# Nanobody mutations against a HicA family toxin

The target is the HicA family addiction module toxin from Candidatus Atribacteria bacterium HGW-Atribacteria-1.

Target sequence: MSKYPIISGKRLIKALLKEGYIVYKGRRGKLGKGSHVSMKHPNNNRIITIVPNTSKDITKGLLATIRRQLNLSKEEFIKILSNS

Starting nanobody, numbered sequentially along the chain: QVQLVESGGGSVQPGESLRLSCQASGRTSDLDAMAWYRQAPGKQRELVARISYKGFTTYGDSAWGRFTISRDNTRNTVYLQMTSLNVEDTAVYYCNGFEYDEDDDDDFEEYWGRGTQVTVSS

Folding the sequences together gives this model.
Amino acid sequence: MSKYPIISGKRLIKALLKEGYIVYKGRRGKLGKGSHVSMKHPNNNRIITIVPNTSKDITKGLLATIRRQLNLSKEEFIKILSNS
Amino acid sequence: QVQLVESGGGSVQPGESLRLSCQASGRTSDLDAMAWYRQAPGKQRELVARISYKGFTTYGDSAWGRFTISRDNTRNTVYLQMTSLNVEDTAVYYCNGFEYDEDDDDDFEEYWGRGTQVTVSS
């Protein structure tokens, strides 16, 4: 079983920002006001994910998908989530 | 409201060092990222360095190997240590702060300081 903590979309976005991930606009200029927030690694443009901009808790399945898109080990990702 | 106040700018000769400081004051102490940008006359503003709340750093091409960004979260202050300065580093240096408010519908806030002049001339 996964040991992911319970975390909302908005809290995950905050945690990733604190770790240095960058919110970016898509080609259509959307900046953080939609239902989803695009985020990327500051030094590798191929490492990207999309996080629901919601106060609701993210499912463990979606957390695992986000972790894999960010190329993080489970231990690394849990550390980020727990330090949020 | 967050206010950013830069200090430490000035005139120096090539090869010398300067340390810039920027203190955030106001409603929040938890800026998710702070950064230094610069704008030389006739040029576009460019990223010099960025640092996240937890200390993750990113450097622009102009800063590589010569500048170091650091952050003191207890004082809400970001620093830019500049070494081996040359005339191409002459610019206004701007402090930038970025905050995502997970408890508010406005989501993102960005703050800019007024800038501090750095002049490198012989």
């Amino acid at each position: 079983m996964s040991k992911y903590p319970i975390i909302s979309g908005k809290r995950l976005i905050k945690a990733l920002l604190k770790e240095g991930y960058i919110v970016y606009k898509g080609r259509r200029g959307k900046l953080g006001k939609g239902s989803h927030v695009s985020m990327k690694h500051p030094n590798n443009n191929r490492i990207i994910t999309i996080v629901p901009n919601t106060s609701k808790d993210i499912t463990k399945g979606l957390l695992a998908t986000i972790r894999r898109q960010l190329n993080l080990s489970k231990e690394e990702f849990i550390k980020i989530l727990s330090n949020s | 409201q967050v206010q950013l106040v830069e200090s430490g700018g000035g005139s120096v000769q090539p090869g010398e060092s300067l340390r810039l400081s920027c203190q955030a004051s106001g409603r929040t102490s938890d800026l998710d990222a702070m950064a230094w940008y610069r704008q030389a006359p006739g040029k576009q503003r460019e990223l010099v360095a960025r640092i996240s709340y937890k200390g993750f750093t990113t450097y622009g091409d102009s800063a590589w190997g010569r500048f170091t960004i650091s952050r003191d979260n207890t004082r809400n202050t970001v620093y830019l240590q500049m070494t081996s300065l040359n005339v191409e580093d002459t610019a206004v240096y701007y402090c930038n702060g970025f905050e995502y408010d997970e408890d508010d519908d406005d989501d993102f806030e960005e703050y800019w300081g007024r800038g501090t002049q750095v002049t490198v001339s012989s």

All structures here are computer models, and every binding effect is predicted from them rather than measured.

## Positions in CDR2 and CDR1

Round 1. If Ser52Ala is applied to the binder, predicted binding goes up sharply. The starting nanobody has no reliable placement on the target, whereas the mutant docks with Ala52, in CDR2, grazing target Leu17, Lys18, Glu19 and Gly20. A methyl group may suit this spot better than a hydroxyl that needs a hydrogen-bond partner, although such light contact hardly explains so large a gain. This mutant becomes the working design.

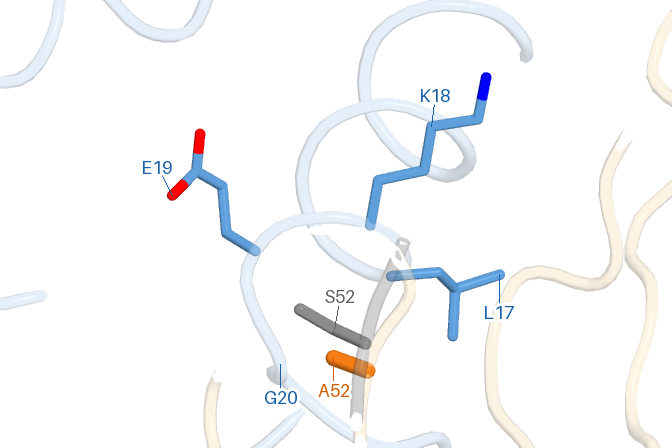
Ser52Ala beside target Leu17 to Gly20, with the old side chain gray, the new one orange and target residues blue. Only one of the repeated predictions is pictured each time, with dashes for its possible hydrogen bonds; the description keeps to bonds found in a majority of the models.

Round 2. With Ala33Gln in place, predicted binding falls. Ala33, in CDR1, has no lasting contact, while glutamine reaches target Ile22 and hydrogen-bonds to the backbone of Val23. The whole pose shifts, bringing new contacts with target Gly20 and Arg11 but parting binder Asp30 and Lys54 from target Lys18. That exchange probably costs more than it returns, and Ala33 stays.

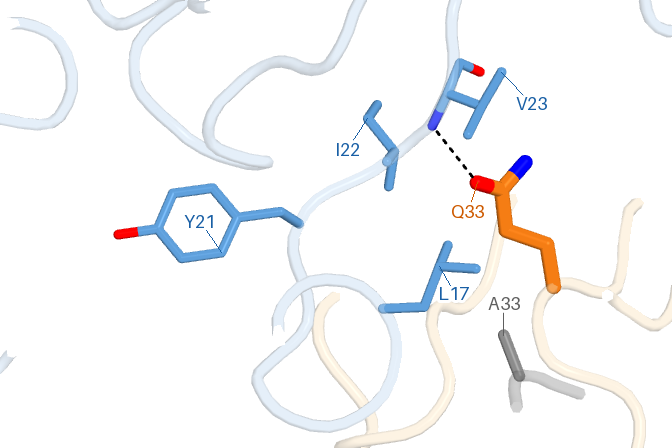
Ala33Gln with target Leu17, Tyr21, Ile22 and Val23.

Round 3. The Arg50Ser variant has far lower predicted affinity than the working design. Arg50, in CDR2, only brushes target Ile22, yet with serine the binder has no dependable docking position. The contacts do not explain this; the long side chain may support the binder's own loops. Arg50 is kept.

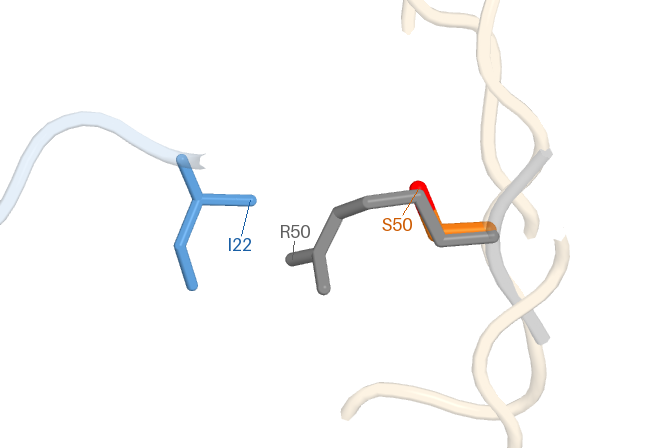
Arg50Ser near target Ile22.

## Around the target's Lys10 to Glu19 helix

Round 4. Thr58Gln + Tyr100Trp appears to compromise binding in the model. In CDR2, Gln58 settles against target Pro42, which threonine only skims. In CDR3, Tyr100 lies along target Lys10, Ile13, Lys14 and Leu17, with hydrogen bonds to Asn53 and, through its backbone, to Lys14. Tryptophan keeps the backbone bond and reaches Val37, but gives up the Asn53 bond and the packing against both lysines. The larger ring may fit the helix poorly, though either mutation could be responsible. Neither is kept.

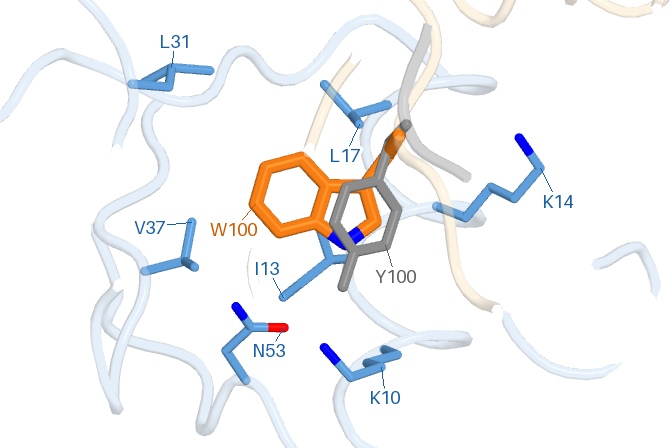
Tyr100Trp among target Lys10, Ile13, Lys14, Leu17, Val37 and Asn53.

Round 5. Upon Tyr100Phe, the complex is predicted to form about as readily as before. Phenylalanine preserves the packing along the helix and the backbone bond to target Lys14, losing only the bond to Asn53. The hydroxyl therefore seems dispensable, and its loss is unlikely to explain round 4. The working design retains tyrosine.

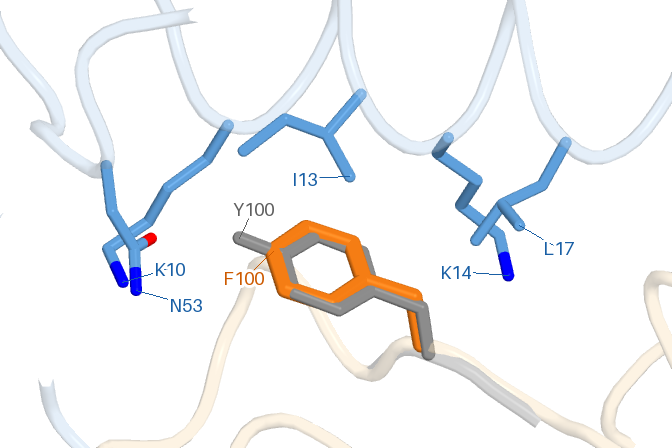
Tyr100Phe with target Lys10, Ile13, Lys14, Leu17 and Asn53.

Round 6. Swap in Lys54Asp + Asp107Glu and the nanobody is predicted to be a much weaker binder, with no trustworthy placement. Beforehand, Lys54 in CDR2 rests against target Lys18 and Glu19, forming a backbone hydrogen bond with the first and a salt bridge with the second. Asp107 in CDR3 pairs with target Lys10 and hydrogen-bonds to Asn53. Putting an acid beside Glu19 is the likelier problem, since the other mutation conserves charge, but the two are not separated. Both are dropped.

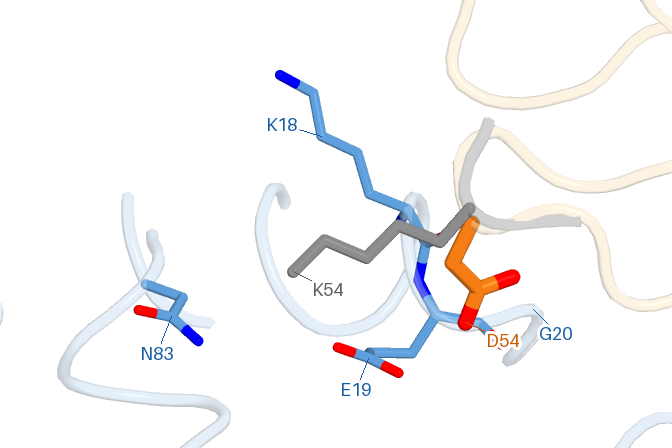
Lys54Asp laid onto the earlier design's pose, near target Lys18, Glu19, Gly20 and Asn83.

Round 7. If Ala33Gln + Lys54Arg is applied, predicted binding goes up. Arg54 keeps the lysine's contacts and adds a hydrogen bond to the backbone of target Asn83. Gln33 now lies against target Leu17 and hydrogen-bonds to the backbones of Leu17 and Tyr21, a different site from the one it takes in round 2. Binder Asp30 loses its salt bridge to target Lys18, while Asp32 moves against that lysine. Since glutamine alone is unfavorable, its value seems to depend on its neighbors and the pose, and arginine is never tried alone. Both enter the working design.

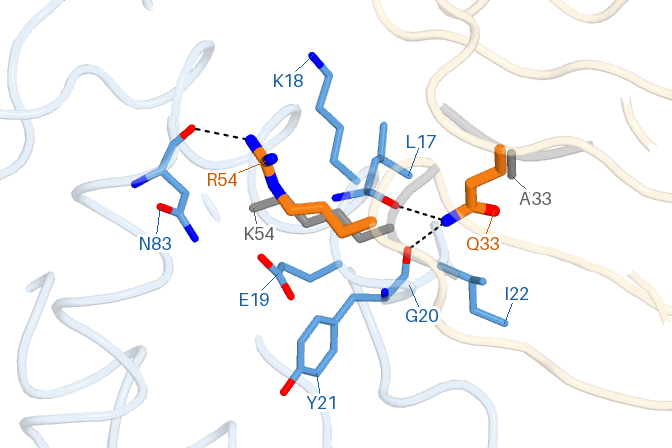
Ala33Gln + Lys54Arg with target Leu17 to Ile22 and Asn83.

Round 8. With Ala52Arg + Tyr100Trp in place, predicted binding falls steeply, and the model cannot settle on a docked arrangement. Ala52 sits close to target Leu17 through Gly20, where there is probably little room for arginine. Tryptophan also replaces a tyrosine well seated on the helix. It still permits docking in round 4, which casts suspicion on Arg52 without isolating it. Neither is carried forward.

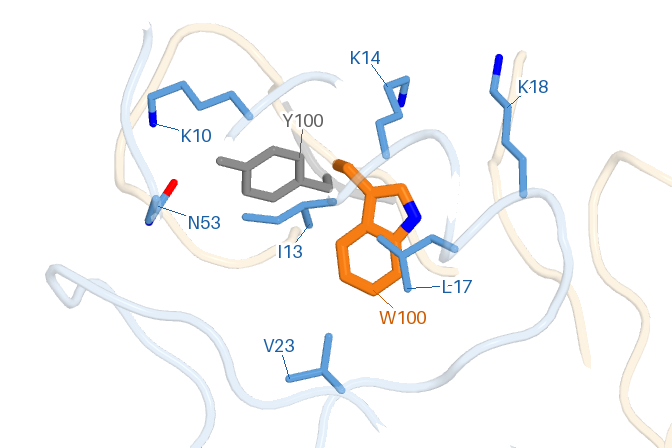
Tyr100Trp laid onto the earlier design's pose, beside target Lys10, Ile13, Lys14, Leu17, Lys18 and Asn53.

Round 9. The Asp32Thr + Arg54Ile variant has far lower predicted affinity. In CDR1, Thr32 still lies against target Lys14, Leu17 and Lys18, but cannot make the aspartate's salt bridge to Lys14. Ile54 keeps the packing and backbone bond while losing the links to the Glu19 charge and the Asn83 backbone. Binder Tyr100 also loses its backbone bond to Lys14. Binder Asp30 and Glu102 pair with that lysine instead, apparently without compensating. The blame cannot be divided, and both mutations are discarded.

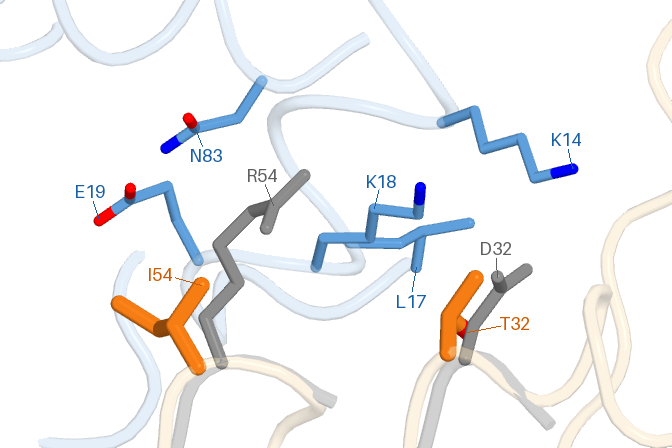
Asp32Thr + Arg54Ile with target Lys14, Leu17, Lys18, Glu19 and Asn83.

Round 10. Phe56Ala appears neutral for predicted binding. The CDR2 ring covers target Gly20 and Pro42, whereas alanine just skims Glu19 and Gly20. Binder Thr57 gains a backbone hydrogen bond to target Asn43, and Asp30 regains its salt bridge to Lys18. Either the ring contributes little or these adjustments offset its loss. Phe56 stays.

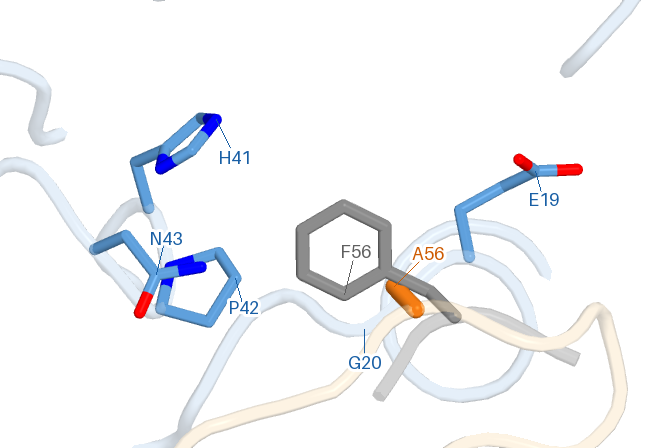
Phe56Ala near target Glu19, Gly20, His41, Pro42 and Asn43.

Round 11. Upon Asp32Trp + Phe98Tyr, the complex is predicted to form much less readily. Trp32 touches the same helix residues as aspartate but has no charge to offer target Lys14. Tyr98, in CDR3, stays on target Leu17 and trades Val23 for Leu31. Binder Gln33 loses its packing against Leu17, and the Arg54 bond to Asn83 and Tyr100 backbone bond to Lys14 disappear. The parallel with round 9 suggests that Asp32 helps anchor the helix, though both of its replacements come with a second mutation. The working design is unchanged.

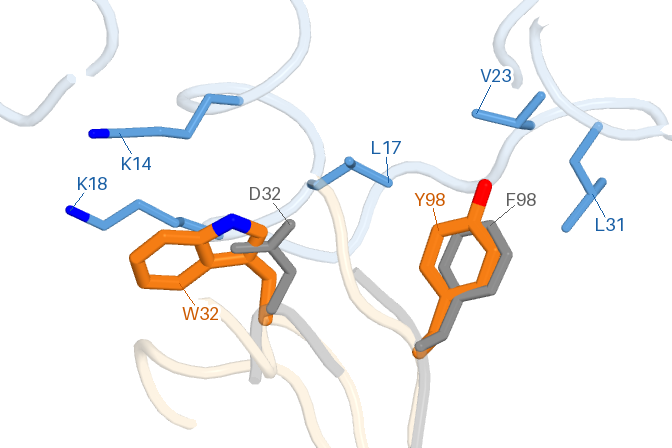
Asp32Trp + Phe98Tyr with target Lys14, Leu17, Lys18, Val23 and Leu31.

## CDR3 and the surface around target Val23 and Lys33

Round 12. Swap in Phe108Tyr and the nanobody is predicted to be a weaker binder. Phe108 nestles against target Ile13, Val23 and Val37, all nonpolar. Tyrosine leaves these for Leu31, and binder Phe98 loses touch with Val23. The patch probably accommodates a hydroxyl poorly, in contrast to position 100, where either ring serves. Phe108 is retained.

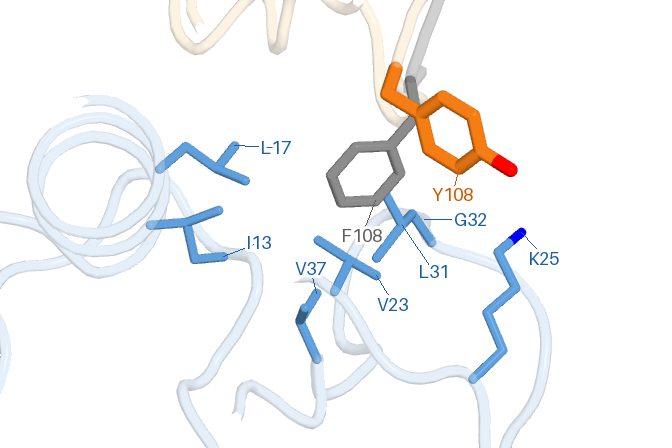
Phe108Tyr among target Ile13, Leu17, Val23, Leu31 and Val37.

Round 13. If Asp106Tyr + Phe108Arg is applied, predicted binding goes down sharply. Asp106 only grazes target Lys10, and tyrosine there leans against Lys33. Arg108 finds no persistent partner, abandoning the nonpolar patch that phenylalanine covers. Together with round 12, this points toward position 108, although Tyr106 may share the cost. Both are set aside.

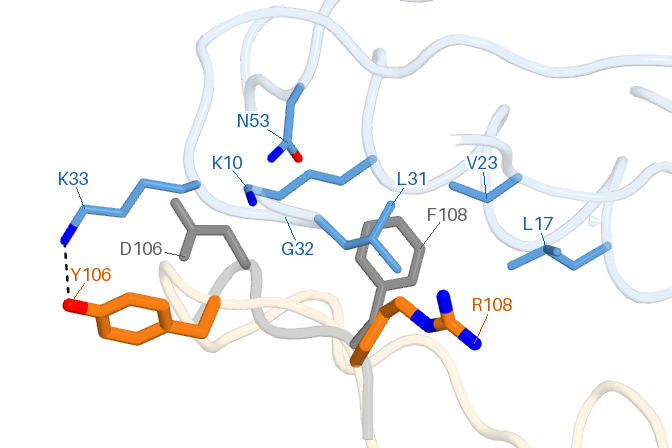
Asp106Tyr + Phe108Arg with target Lys10, Val23, Leu31, Gly32 and Lys33.

Round 14. With Tyr100Leu + Asp107Asn in place, predicted binding stays level. Leu100 still lies along target Lys10, Ile13 and Lys14 and keeps its backbone bond, though it loses Leu17 and the tyrosine's side-chain hydrogen bonds. Asp107, which in this working design pairs with target Lys33, becomes an asparagine that hydrogen-bonds to Lys10. Unless the effects cancel, position 100 does not require a ring, nor 107 a charge. Neither mutation is adopted.

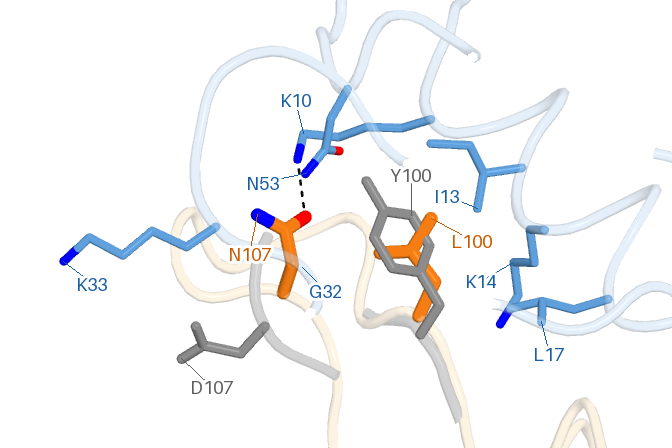
Tyr100Leu + Asp107Asn with target Lys10, Ile13, Lys14, Leu17, Lys33 and Asn53.

Round 15. The Glu99Tyr + Glu109His variant has higher predicted affinity. Neither CDR3 glutamate has a stable target contact; Tyr99 merely brushes target Lys14, and His109 has no regular partner. Some packing is even lost, between binder Asp32 and target Leu17 and Lys18, and between binder Phe108 and target Ile13. The contacts do not account for the gain. Removing acids from a very acidic loop might ease its internal repulsion. Both mutations join the working design.

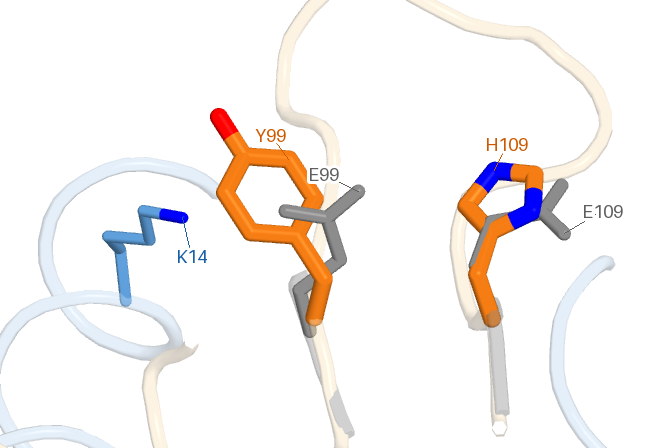
Glu99Tyr + Glu109His with target Lys14.

## The CDR2 and CDR3 edges

Round 16. Phe56Ala + Asp107Pro appears neutral in the model. As in round 10, Ala56 gives up the ring's contact with target Pro42, and binder Thr57 gains a backbone bond to Asn43. Pro107 rests against target Gly32, replacing the aspartate's salt bridge to Lys10 and hydrogen bond to Asn53. This again suggests that the charge at 107 is optional. The working design stays as it is.

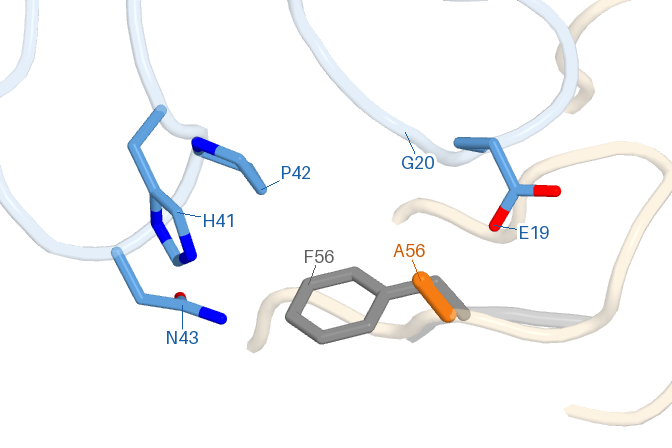
Phe56Ala beside target Glu19, Gly20, His41, Pro42 and Asn43.

Round 17. Upon Arg54Gln, the complex is predicted to form about as readily. Glutamine keeps the backbone bond to target Lys18 and the packing against Lys18, Glu19 and Asn83. It loses the Glu19 salt bridge and the Asn83 hydrogen bond, but also removes a positive charge close to Lys18, so the effects may balance. Losing those two links is therefore unlikely to explain round 9 by itself. Arg54 remains.

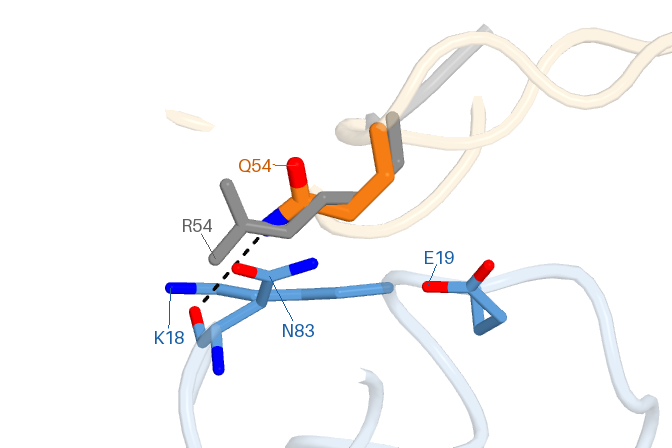
Arg54Gln with target Lys18, Glu19 and Asn83.

## The complex and the target's preferences

The best design overall comes from round 15 and carries Ala33Gln + Ser52Ala + Lys54Arg + Glu99Tyr + Glu109His. It is predicted to bind far better than the starting nanobody, with a confidently modelled interface.

Final sequence: QVQLVESGGGSVQPGESLRLSCQASGRTSDLDQMAWYRQAPGKQRELVARIAYRGFTTYGDSAWGRFTISRDNTRNTVYLQMTSLNVEDTAVYYCNGFYYDEDDDDDFHEYWGRGTQVTVSS

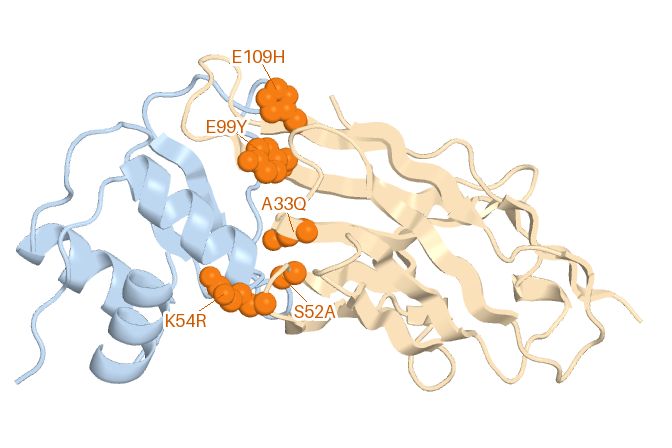
The whole final complex, with the target pale blue, the binder pale orange and side chains that differ from the start as orange spheres.

The predictions favor a binder that grips the target's Lys10 to Glu19 helix and covers the nonpolar surface beside it. On the binder, they favor a small alanine at 52, an aspartate at 32 facing target Lys14, and Gln33 bonding to the target backbone, a residue that succeeds here when introduced with Arg54. Position 54 suits a long polar side chain, either arginine or glutamine. Position 100 takes tyrosine, phenylalanine or apparently leucine along the helix, while phenylalanines at 98 and 108 cover target Leu17 and the Val23 and Val37 patch, respectively. Arg50 is worth keeping despite its slight contact, as is the Tyr99 and His109 pair. Positions 56 and 107 are more forgiving.

The predictions argue against serine at 50 or 52 and against adding polarity at 108. On evidence from paired mutations only, they also disfavor arginine at 52, tryptophan at 100, aspartate or isoleucine at 54, and removing the acid at 32.